# Side-chain swaps in a minibinder against a Microgenomates riboflavin kinase

The target was a riboflavin kinase, or possibly one domain of it, from the Microgenomates group. Its site comprised a lysine-rich helix, neighboring strands and an aspartate-bearing loop. All structures and binding outcomes here came from computation, not experiment.

Target sequence: MINRWFREKVVKGDGSGKKIGFPTLNLDKQKLEGKIKEGIYACLVRYKKKVYPGVLFYGPRLVKRESHNVLEIYVIDFDKNIYGRKIEYKVKNFIRKVKNFKGTKELREEIAKDVAKTLKLLTNTKV

Starting binder, 90 residues: MLSPERFSRIFEEYLKETGSPRVALLFAVAQVLREYARRYGKDDTFEERVFERVRERLRALGVGDGKEPSEATLEAIFRAIVEAYEEERR

Co-folded model of the target and the binder:
């Protein structure tokens, strides 16, 4: 597990996470490529000297049949438009593998579980 | 042992580490709920329900990153956690 802060610019995504209640920050993946396996991770996000919990997705967008990985972070209880701004993030705990979901309801339910797991894992170890 | 004083200490430690009163409260609540679950063998559904209830209360109270909650507010949040936990135990 890499134990360092990465700094990346937030880019525009397609907005699909926002429609299901979990808006995500889209980030360049190149610094992580080859260093972690695909999956869902607990992470920390730092923005303007404040630290937030996050749920990090690194993997392919299976619904689109694309083979390249994407990097997205849902920052928990963070509702700020920071497109074009830079953030820092630190990968923490692996939560689960990337999954296919049959519908939006199942996706929302799993992400809600990821949020709960993230907070439990991050409070097990100091930030 | 869970107490208002311990909750305040947990909050203060997270505030020092995160710099965000709102995030520090979320972490402190999550830690207290985890301790309850370990002590009383509760499942993840119990933790999720109580945690979500507290998240909604924080949003309704307007606790943000701009100001630190008072000791009275921290005590009120702790009592709300205990009350929610006791209601779920019945």

Initially, binder helix 1 met target Val51, Thr123 and Val127, helix 2 covered a hydrophobic patch around target Pro53 and Leu119, and helix 3 formed salt bridges with target Asp77 and Lys120. Every swap was made in the binder. Each trial was built on and compared with the best design so far, called the reference.

Trial 1. The swaps p.Glu17Leu and p.Arg59Asn were predicted to impair binding. Glu17, in helix 1, had rested against target Val127, while Arg59, in helix 3, had no stable partner. The variant could not be placed reliably on the target, so its contacts offered no explanation, and it was discarded.

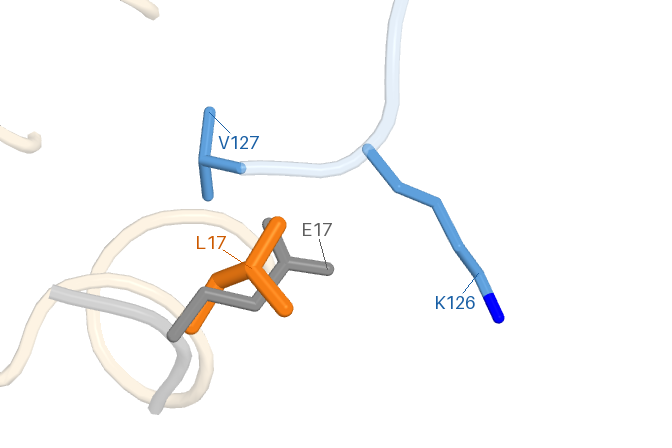
The p.Glu17Leu swap near target Lys126 and Val127, with the old side chain gray, the new one orange and target residues blue. Each close-up shows one of several predicted models, with close polar atoms joined by dashes; some don't hold up in repeat predictions, and the text doesn't count them.

Trial 2. With p.Val23Ser, predicted affinity increased greatly. Val23, in helix 2, had lain against target Tyr52 and Pro53, whereas serine hydrogen-bonded to the backbone of target Val51. Binder Ser20 also gained contact with target Tyr52, although some packing against Thr123 and Asp77 was lost. A small hydroxyl side chain probably suited the strand's exposed backbone better than a branched hydrocarbon. This variant became the reference.

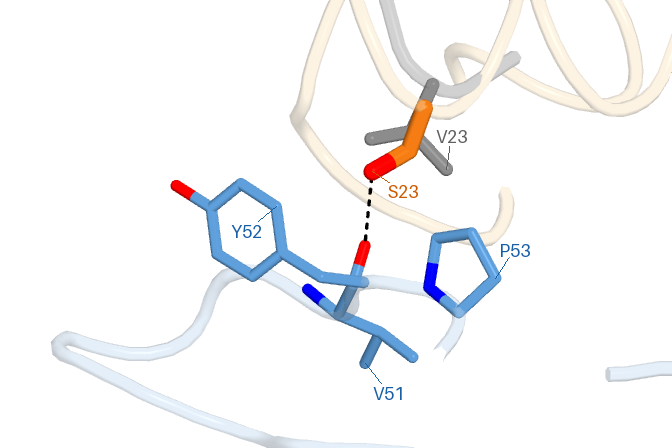
The p.Val23Ser swap beside target Val51, Tyr52 and Pro53.

Trial 3. Predicted binding was reduced by p.Ser20Asn with p.Arg22Lys. Asn20, in the loop before helix 2, preserved serine's contacts with target Lys50 and Tyr52. Lys22 retained arginine's hydrogen bond to the target Asp77 backbone but lost the salt bridge, a plausible cost of giving up the broad guanidinium group. Neither swap was kept.

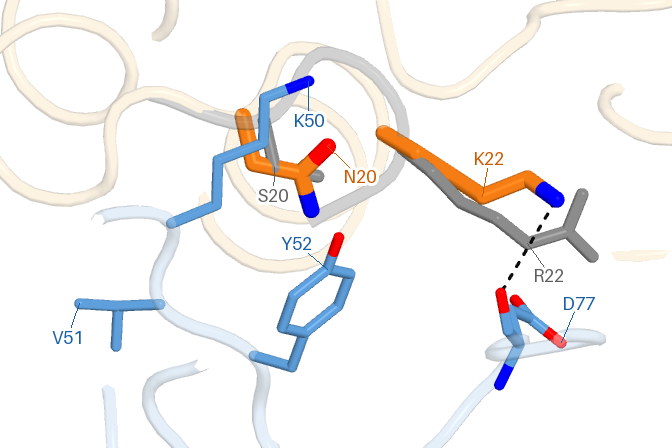
The p.Ser20Asn and p.Arg22Lys swaps near target Lys50, Val51, Tyr52 and Asp77.

Trial 4. The swap p.Gly64Ala was predicted to be neutral. Neither residue at this loop position made lasting contact with the target, so the added methyl group apparently had nothing to engage. Glycine was retained.

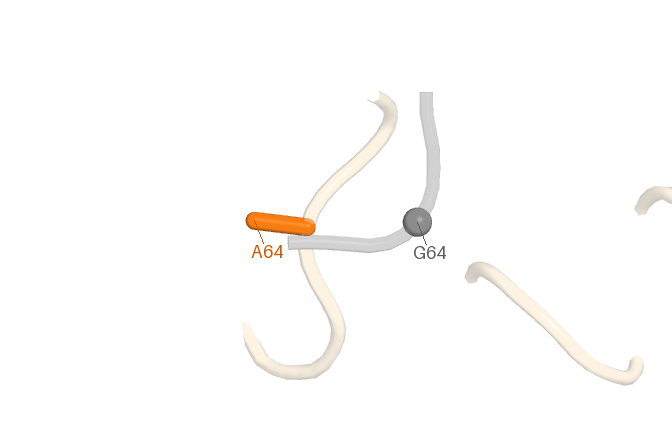
The p.Gly64Ala swap, with no target residue close enough to draw.

Trial 5. For p.Asp44Tyr with p.Arg55Tyr, the predicted effect was negative. These helix 3 residues had formed salt bridges with target Lys120 and Asp77, respectively. Tyr44 instead leaned against target Lys117 and Lys120, and Tyr55 only grazed Tyr74, Ile76 and Asp77. Aromatic contact apparently did not compensate for the lost charge pairs, and the reference stood.

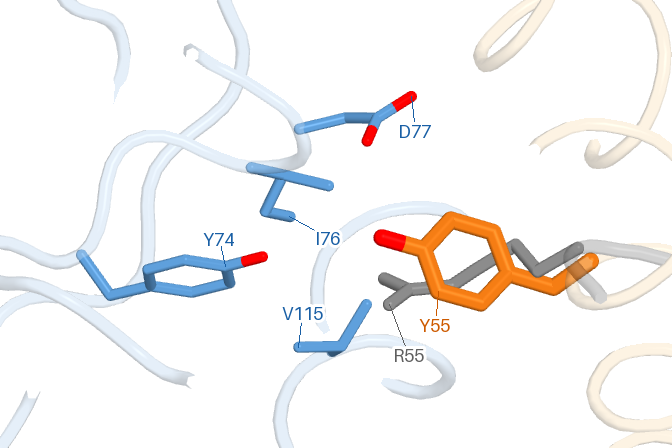
The p.Arg55Tyr swap near target Tyr74, Ile76, Asp77 and Val115.

Trial 6. Combining p.Leu26Glu and p.Gly64Val was predicted to impair binding severely. Leu26, in helix 2, had contacted target Leu119, while Gly64 had no steady partner. No dependable binding arrangement emerged, and both swaps were dropped. A carboxylate between hydrophobic Leu119 and acidic Asp77 may have been unfavorable, although valine could also have strained the loop.

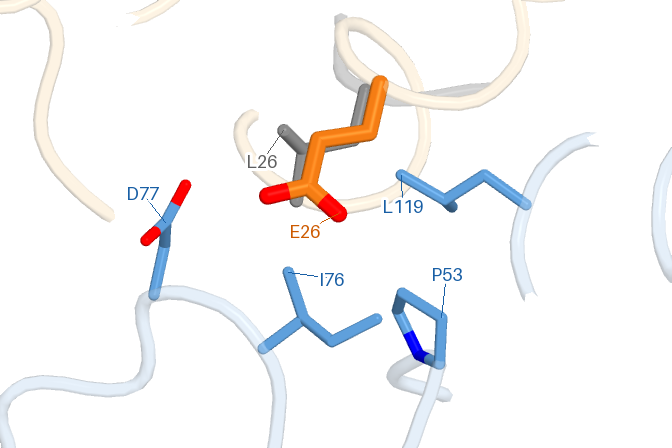
The p.Leu26Glu swap, overlaid on the reference pose, near target Pro53, Ile76, Asp77 and Leu119.

Trial 7. After p.Thr18Gln and p.Arg34Thr, predicted affinity decreased sharply. Thr18, in helix 1, had nestled against target Val51 and shared a backbone hydrogen bond with it. Arg34, in helix 2, had hydrogen-bonded to target Asn124. The longer glutamine might have disturbed the backbone pairing, but the variant's placement was too uncertain to assign a cause. It was set aside.

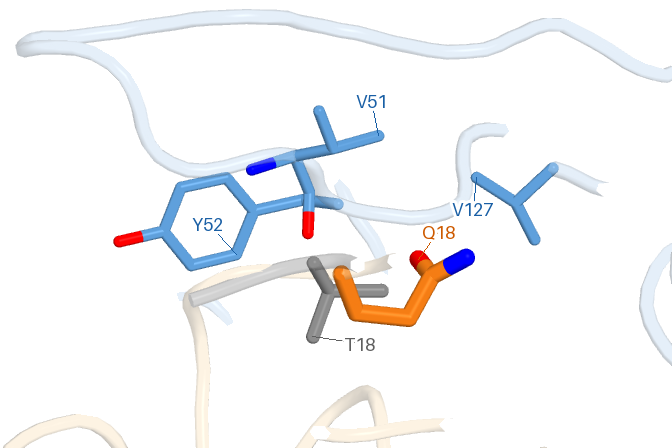
The p.Thr18Gln swap, overlaid on the reference pose, near target Val51, Tyr52 and Val127.

Trial 8. With p.Leu26Ile and p.Phe51Tyr, predicted binding was essentially unchanged. Ile26 still met target Leu119 and also reached Ile76 and Asp77. In helix 3, binder Tyr51 kept contact with target Leu119, lost Ala116 and hydrogen-bonded to Asp77. Both conservative swaps preserved cover over Leu119, which may explain their tolerance. Neither was adopted.

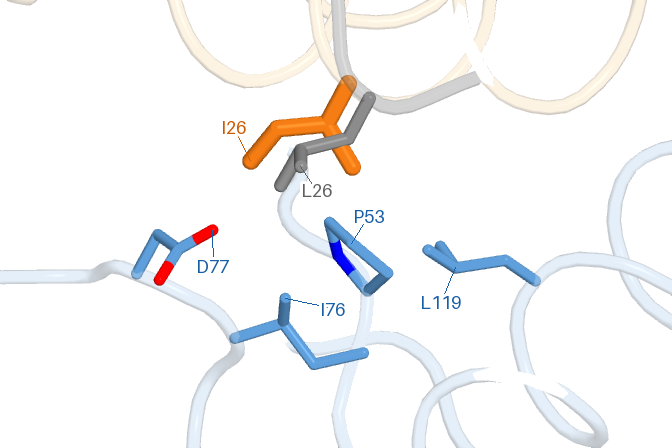
The p.Leu26Ile swap near target Pro53, Ile76, Asp77 and Leu119.

Trial 9. The pair p.Glu47His and p.Glu75Arg was predicted to improve binding. In helix 3, His47 replaced glutamate's salt bridge to target Lys120 with packing against that lysine, and binder Leu26 regained contact with target Asp77. Position 75, in helix 4, had no stable target contact before or after. The ring at position 47 was the likelier contributor, though it was not tested alone. Both swaps entered the reference.

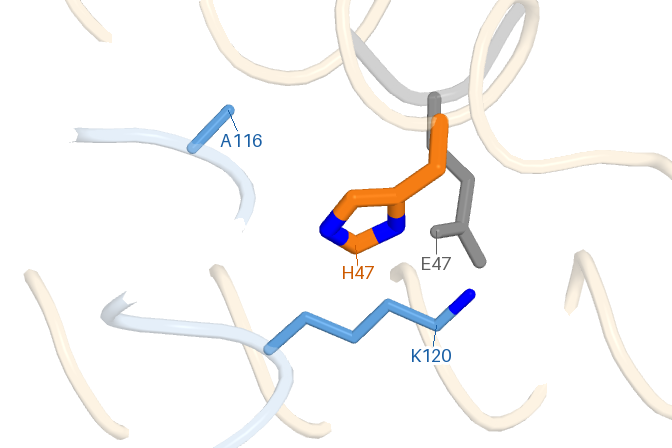
The p.Glu47His swap beside target Ala116 and Lys120.

Trial 10. Together, p.Arg22Thr and p.Ala30Thr were predicted to be strongly deleterious. In helix 2, Arg22 had touched target Asp77 and Ala30 had touched target Leu119. The variant lacked a credible pose and was rejected. Threonine removed a positive charge near the aspartate and added polar bulk near the leucine, and either change could have been responsible.

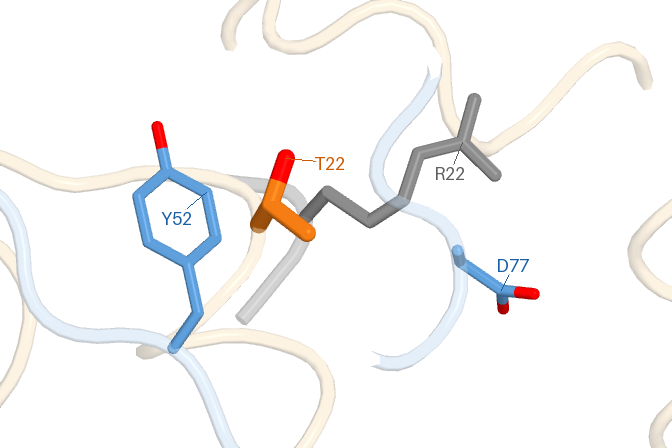
The p.Arg22Thr swap, overlaid on the reference pose, near target Tyr52 and Asp77.

Trial 11. Predicted affinity increased with p.Ser20Asn and p.His47Tyr. Asn20 again preserved contact with target Lys50 and Tyr52. Where histidine had met only target Lys120, Tyr47 lay against Ala116 and Lys120 and hydrogen-bonded to their backbone. Binder Arg59 gained contact with target Asp77, while binder Asp65 lost its links to Tyr52 and Lys80. Tyrosine's longer reach and hydroxyl probably mattered most, and both swaps were carried forward.

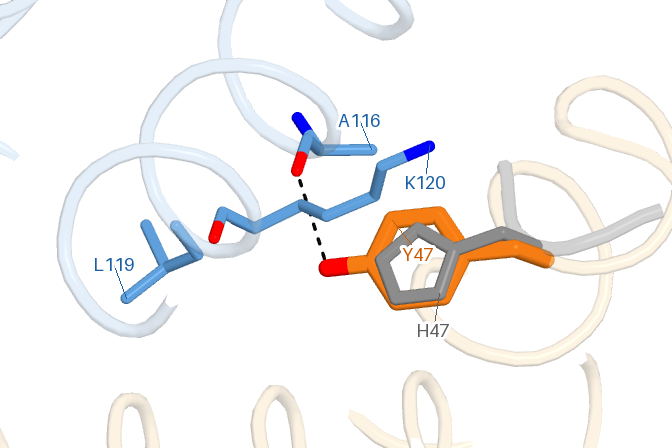
The p.His47Tyr swap beside target Ala116, Leu119 and Lys120.

Trial 12. The predicted effect of p.Tyr47His with p.Asp65Pro was negative. Histidine still touched target Lys120 but lacked tyrosine's backbone hydrogen bonds and Ala116 contact. Loop position 65 had no steady partner in either form. Binder Arg55 also lost target Val115, and Arg59 lost Asp77. The result was consistent with a preference for tyrosine, though proline may have altered the loop. The reference was retained.

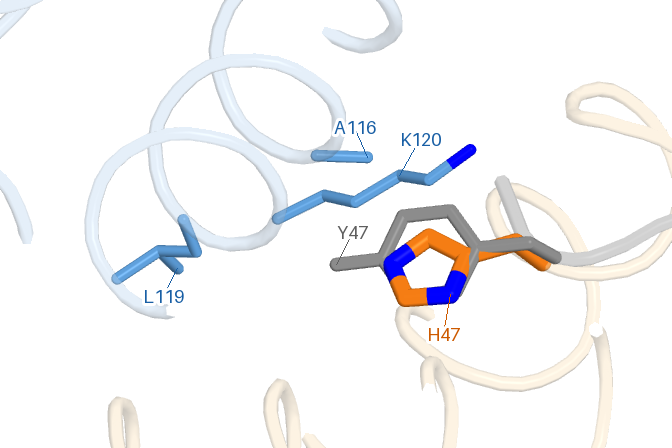
The p.Tyr47His swap beside target Ala116, Leu119 and Lys120.

Trial 13. When p.Arg34Gly accompanied p.Tyr47His, predicted binding was reduced. Arg34 had contacted target Lys120 and Asn124 and hydrogen-bonded to Thr123, whereas glycine made no lasting contact. His47 again gave up tyrosine's hydrogen bonds. That loss could have explained the decline, as could glycine's tendency to destabilize helices. Neither swap was kept.

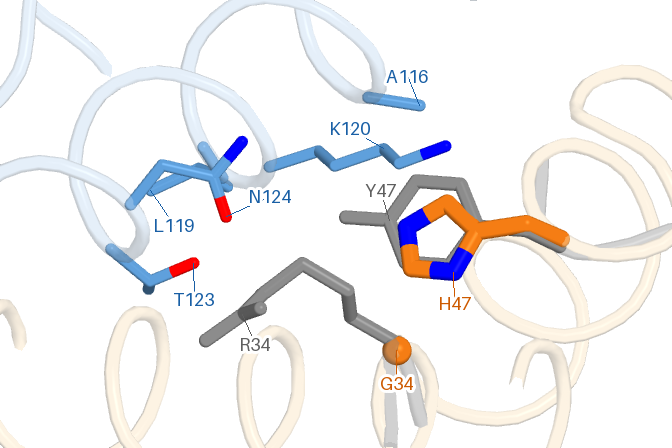
The p.Tyr47His and p.Arg34Gly swaps near target Ala116, Leu119, Lys120, Thr123 and Asn124.

Trial 14. With p.Ser23Leu and p.Arg34Asn, predicted affinity decreased greatly. Leu23 touched target Tyr52, Pro53, Ile76 and Asp77 but forfeited serine's hydrogen bond to Val51. Binder Thr18 also lost its pairing with Val51, and Asn20 lost target Lys50. Of arginine's partners, Asn34 kept only target Lys120. Leucine's bulk probably pushed the binder off the strand, in keeping with serine's earlier advantage over valine. The variant was discarded.

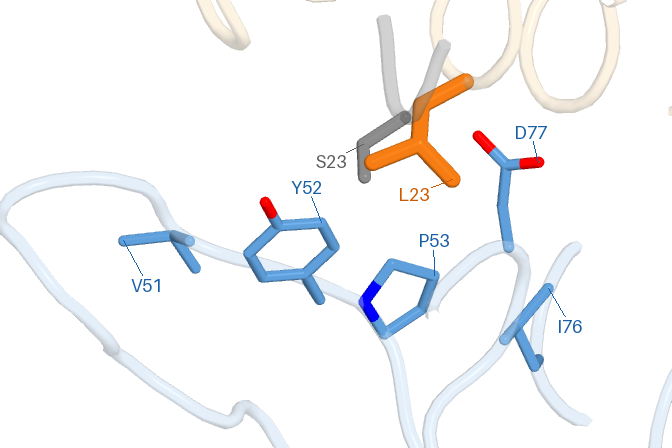
The p.Ser23Leu swap near target Val51, Tyr52, Pro53, Ile76 and Asp77.

Trial 15. The swaps p.Asp44Val and p.Glu48Tyr had a strongly negative predicted effect. Val44 only brushed target Lys120, with which aspartate had formed a salt bridge. Tyr48, also in helix 3, kept glutamate's contacts with target Lys113, Ala116 and Lys117. However, binder Tyr47 lost its backbone hydrogen bonds, and Arg55 lost its bond to target Tyr74. Removing acidic groups opposite the lysines may have shifted the helix. The reference stood.

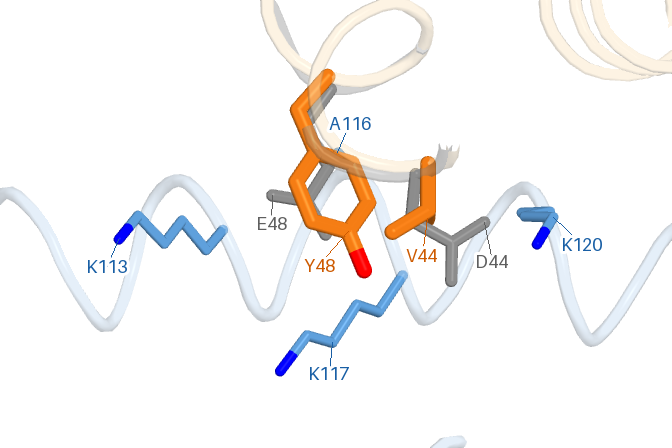
The p.Glu48Tyr and p.Asp44Val swaps facing target Lys113, Ala116, Lys117 and Lys120.

Trial 16. The combination of p.Arg34Ala and p.Glu52Asn was predicted to be beneficial. Ala34 retained contact with target Lys120 but gave up Thr123 and Asn124, suggesting that arginine's bonds there were dispensable. In helix 3, Glu52 had scarcely reached target Ala112, whereas Asn52 sat against it and hydrogen-bonded to its backbone. The shorter amide may have fitted better, and helix-favoring alanine removed a positive charge near a lysine. Their contributions were not separated, and both joined the reference.

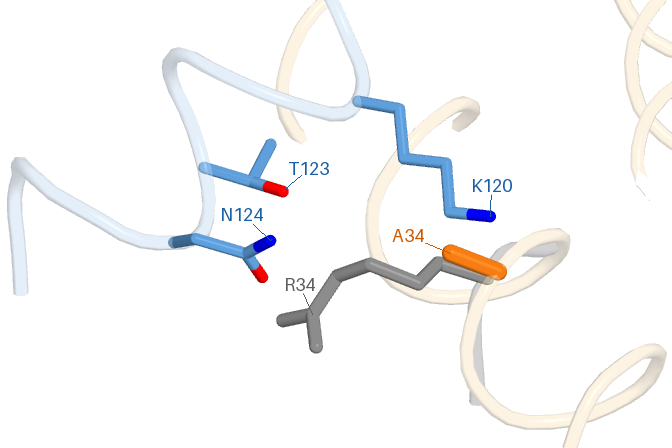
The p.Arg34Ala swap near target Lys120, Thr123 and Asn124.

Trial 17. Predicted binding was greatly reduced by p.Tyr47Glu with p.Glu48Ile. Glu47 restored the original salt bridge to target Lys120 at the expense of tyrosine's packing and hydrogen bonds. Ile48 kept target Lys113 and Ala116 but lost Lys117. Binder Asn52 also lost target Ala112, and Arg59 lost contact with Asp77. The salt bridge apparently could not offset a looser fit along helix 3, and neither swap was adopted.

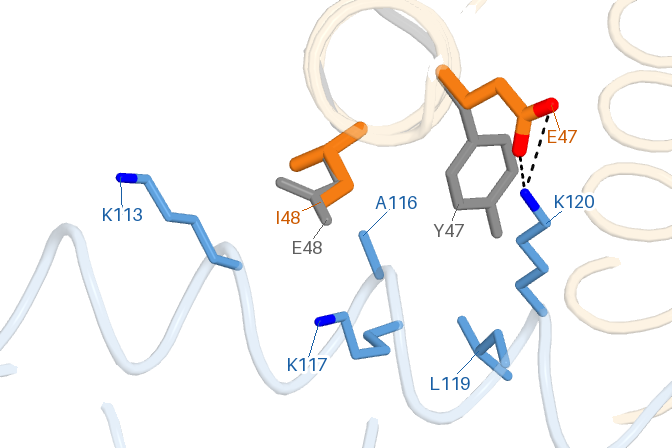
The p.Glu48Ile and p.Tyr47Glu swaps facing target Lys113, Ala116, Lys117, Leu119 and Lys120.

Trial 18. For p.Gln31Tyr, the predicted effect was negligible. Both side chains at this helix 2 position rested against target Thr123, and the ring found no new partner. Glutamine was retained.

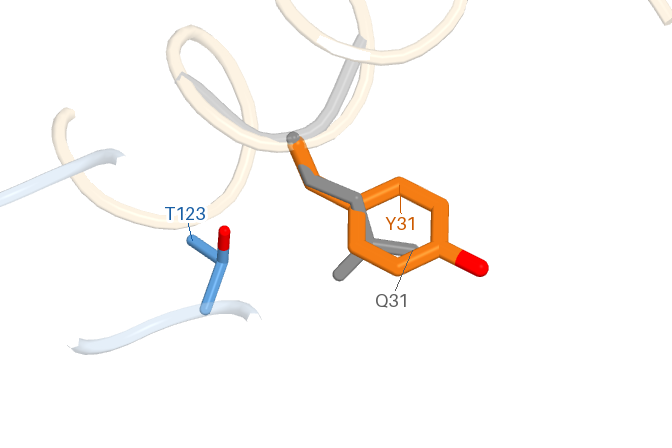
The p.Gln31Tyr swap beside target Thr123.

The best design overall came from trial 16. Relative to the start, it carried p.Ser20Asn, p.Val23Ser, p.Arg34Ala, p.Glu47Tyr, p.Glu52Asn and p.Glu75Arg. Its predicted binding was greatly improved, and its interface was modelled with confidence.

Final binder: MLSPERFSRIFEEYLKETGNPRSALLFAVAQVLAEYARRYGKDDTFYERVFNRVRERLRALGVGDGKEPSEATLRAIFRAIVEAYEEERR

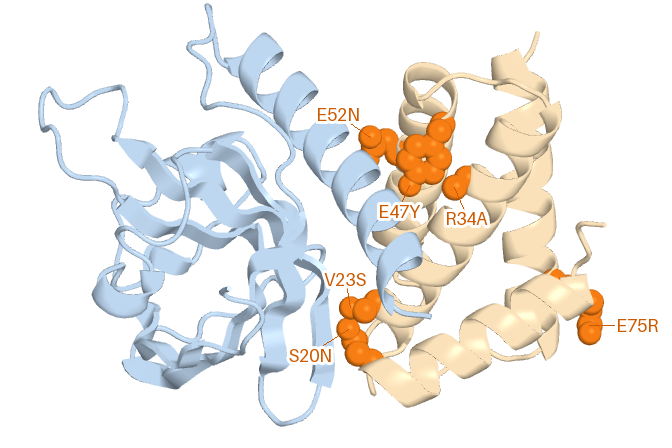
The final complex, with the target pale blue, the binder pale orange and side chains that differ from the start as orange spheres.

Overall, the predictions favored hydrogen bonds to the target's backbone around a hydrophobic center. At target Val51, these came from binder Thr18 and a small, polar Ser23, the only swap that improved predicted binding when tested alone. Along the target helix, the favored designs had Tyr47 bonding to Ala116 and Lys120, and Asn52 bonding to Ala112. Binder Leu26, Phe27, Ala30 and Phe51 covered target Leu119, with isoleucine at 26 and tyrosine at 51 tolerated together.

The predictions also favored complementary charges, with binder Arg22, Arg55 and Arg59 facing target Asp77, and Asp44 and Glu48 facing the target's lysines. Alanine sufficed at binder position 34, while the single swaps at 31 and 64 offered no gain. The changes to avoid, inferred mostly from paired swaps, were hydrophobic bulk at 23, a longer side chain at 18, charge at 26, threonine at 30, loss of the tyrosine at 47, and removal of the arginines or acidic residues that faced opposite charges on the target.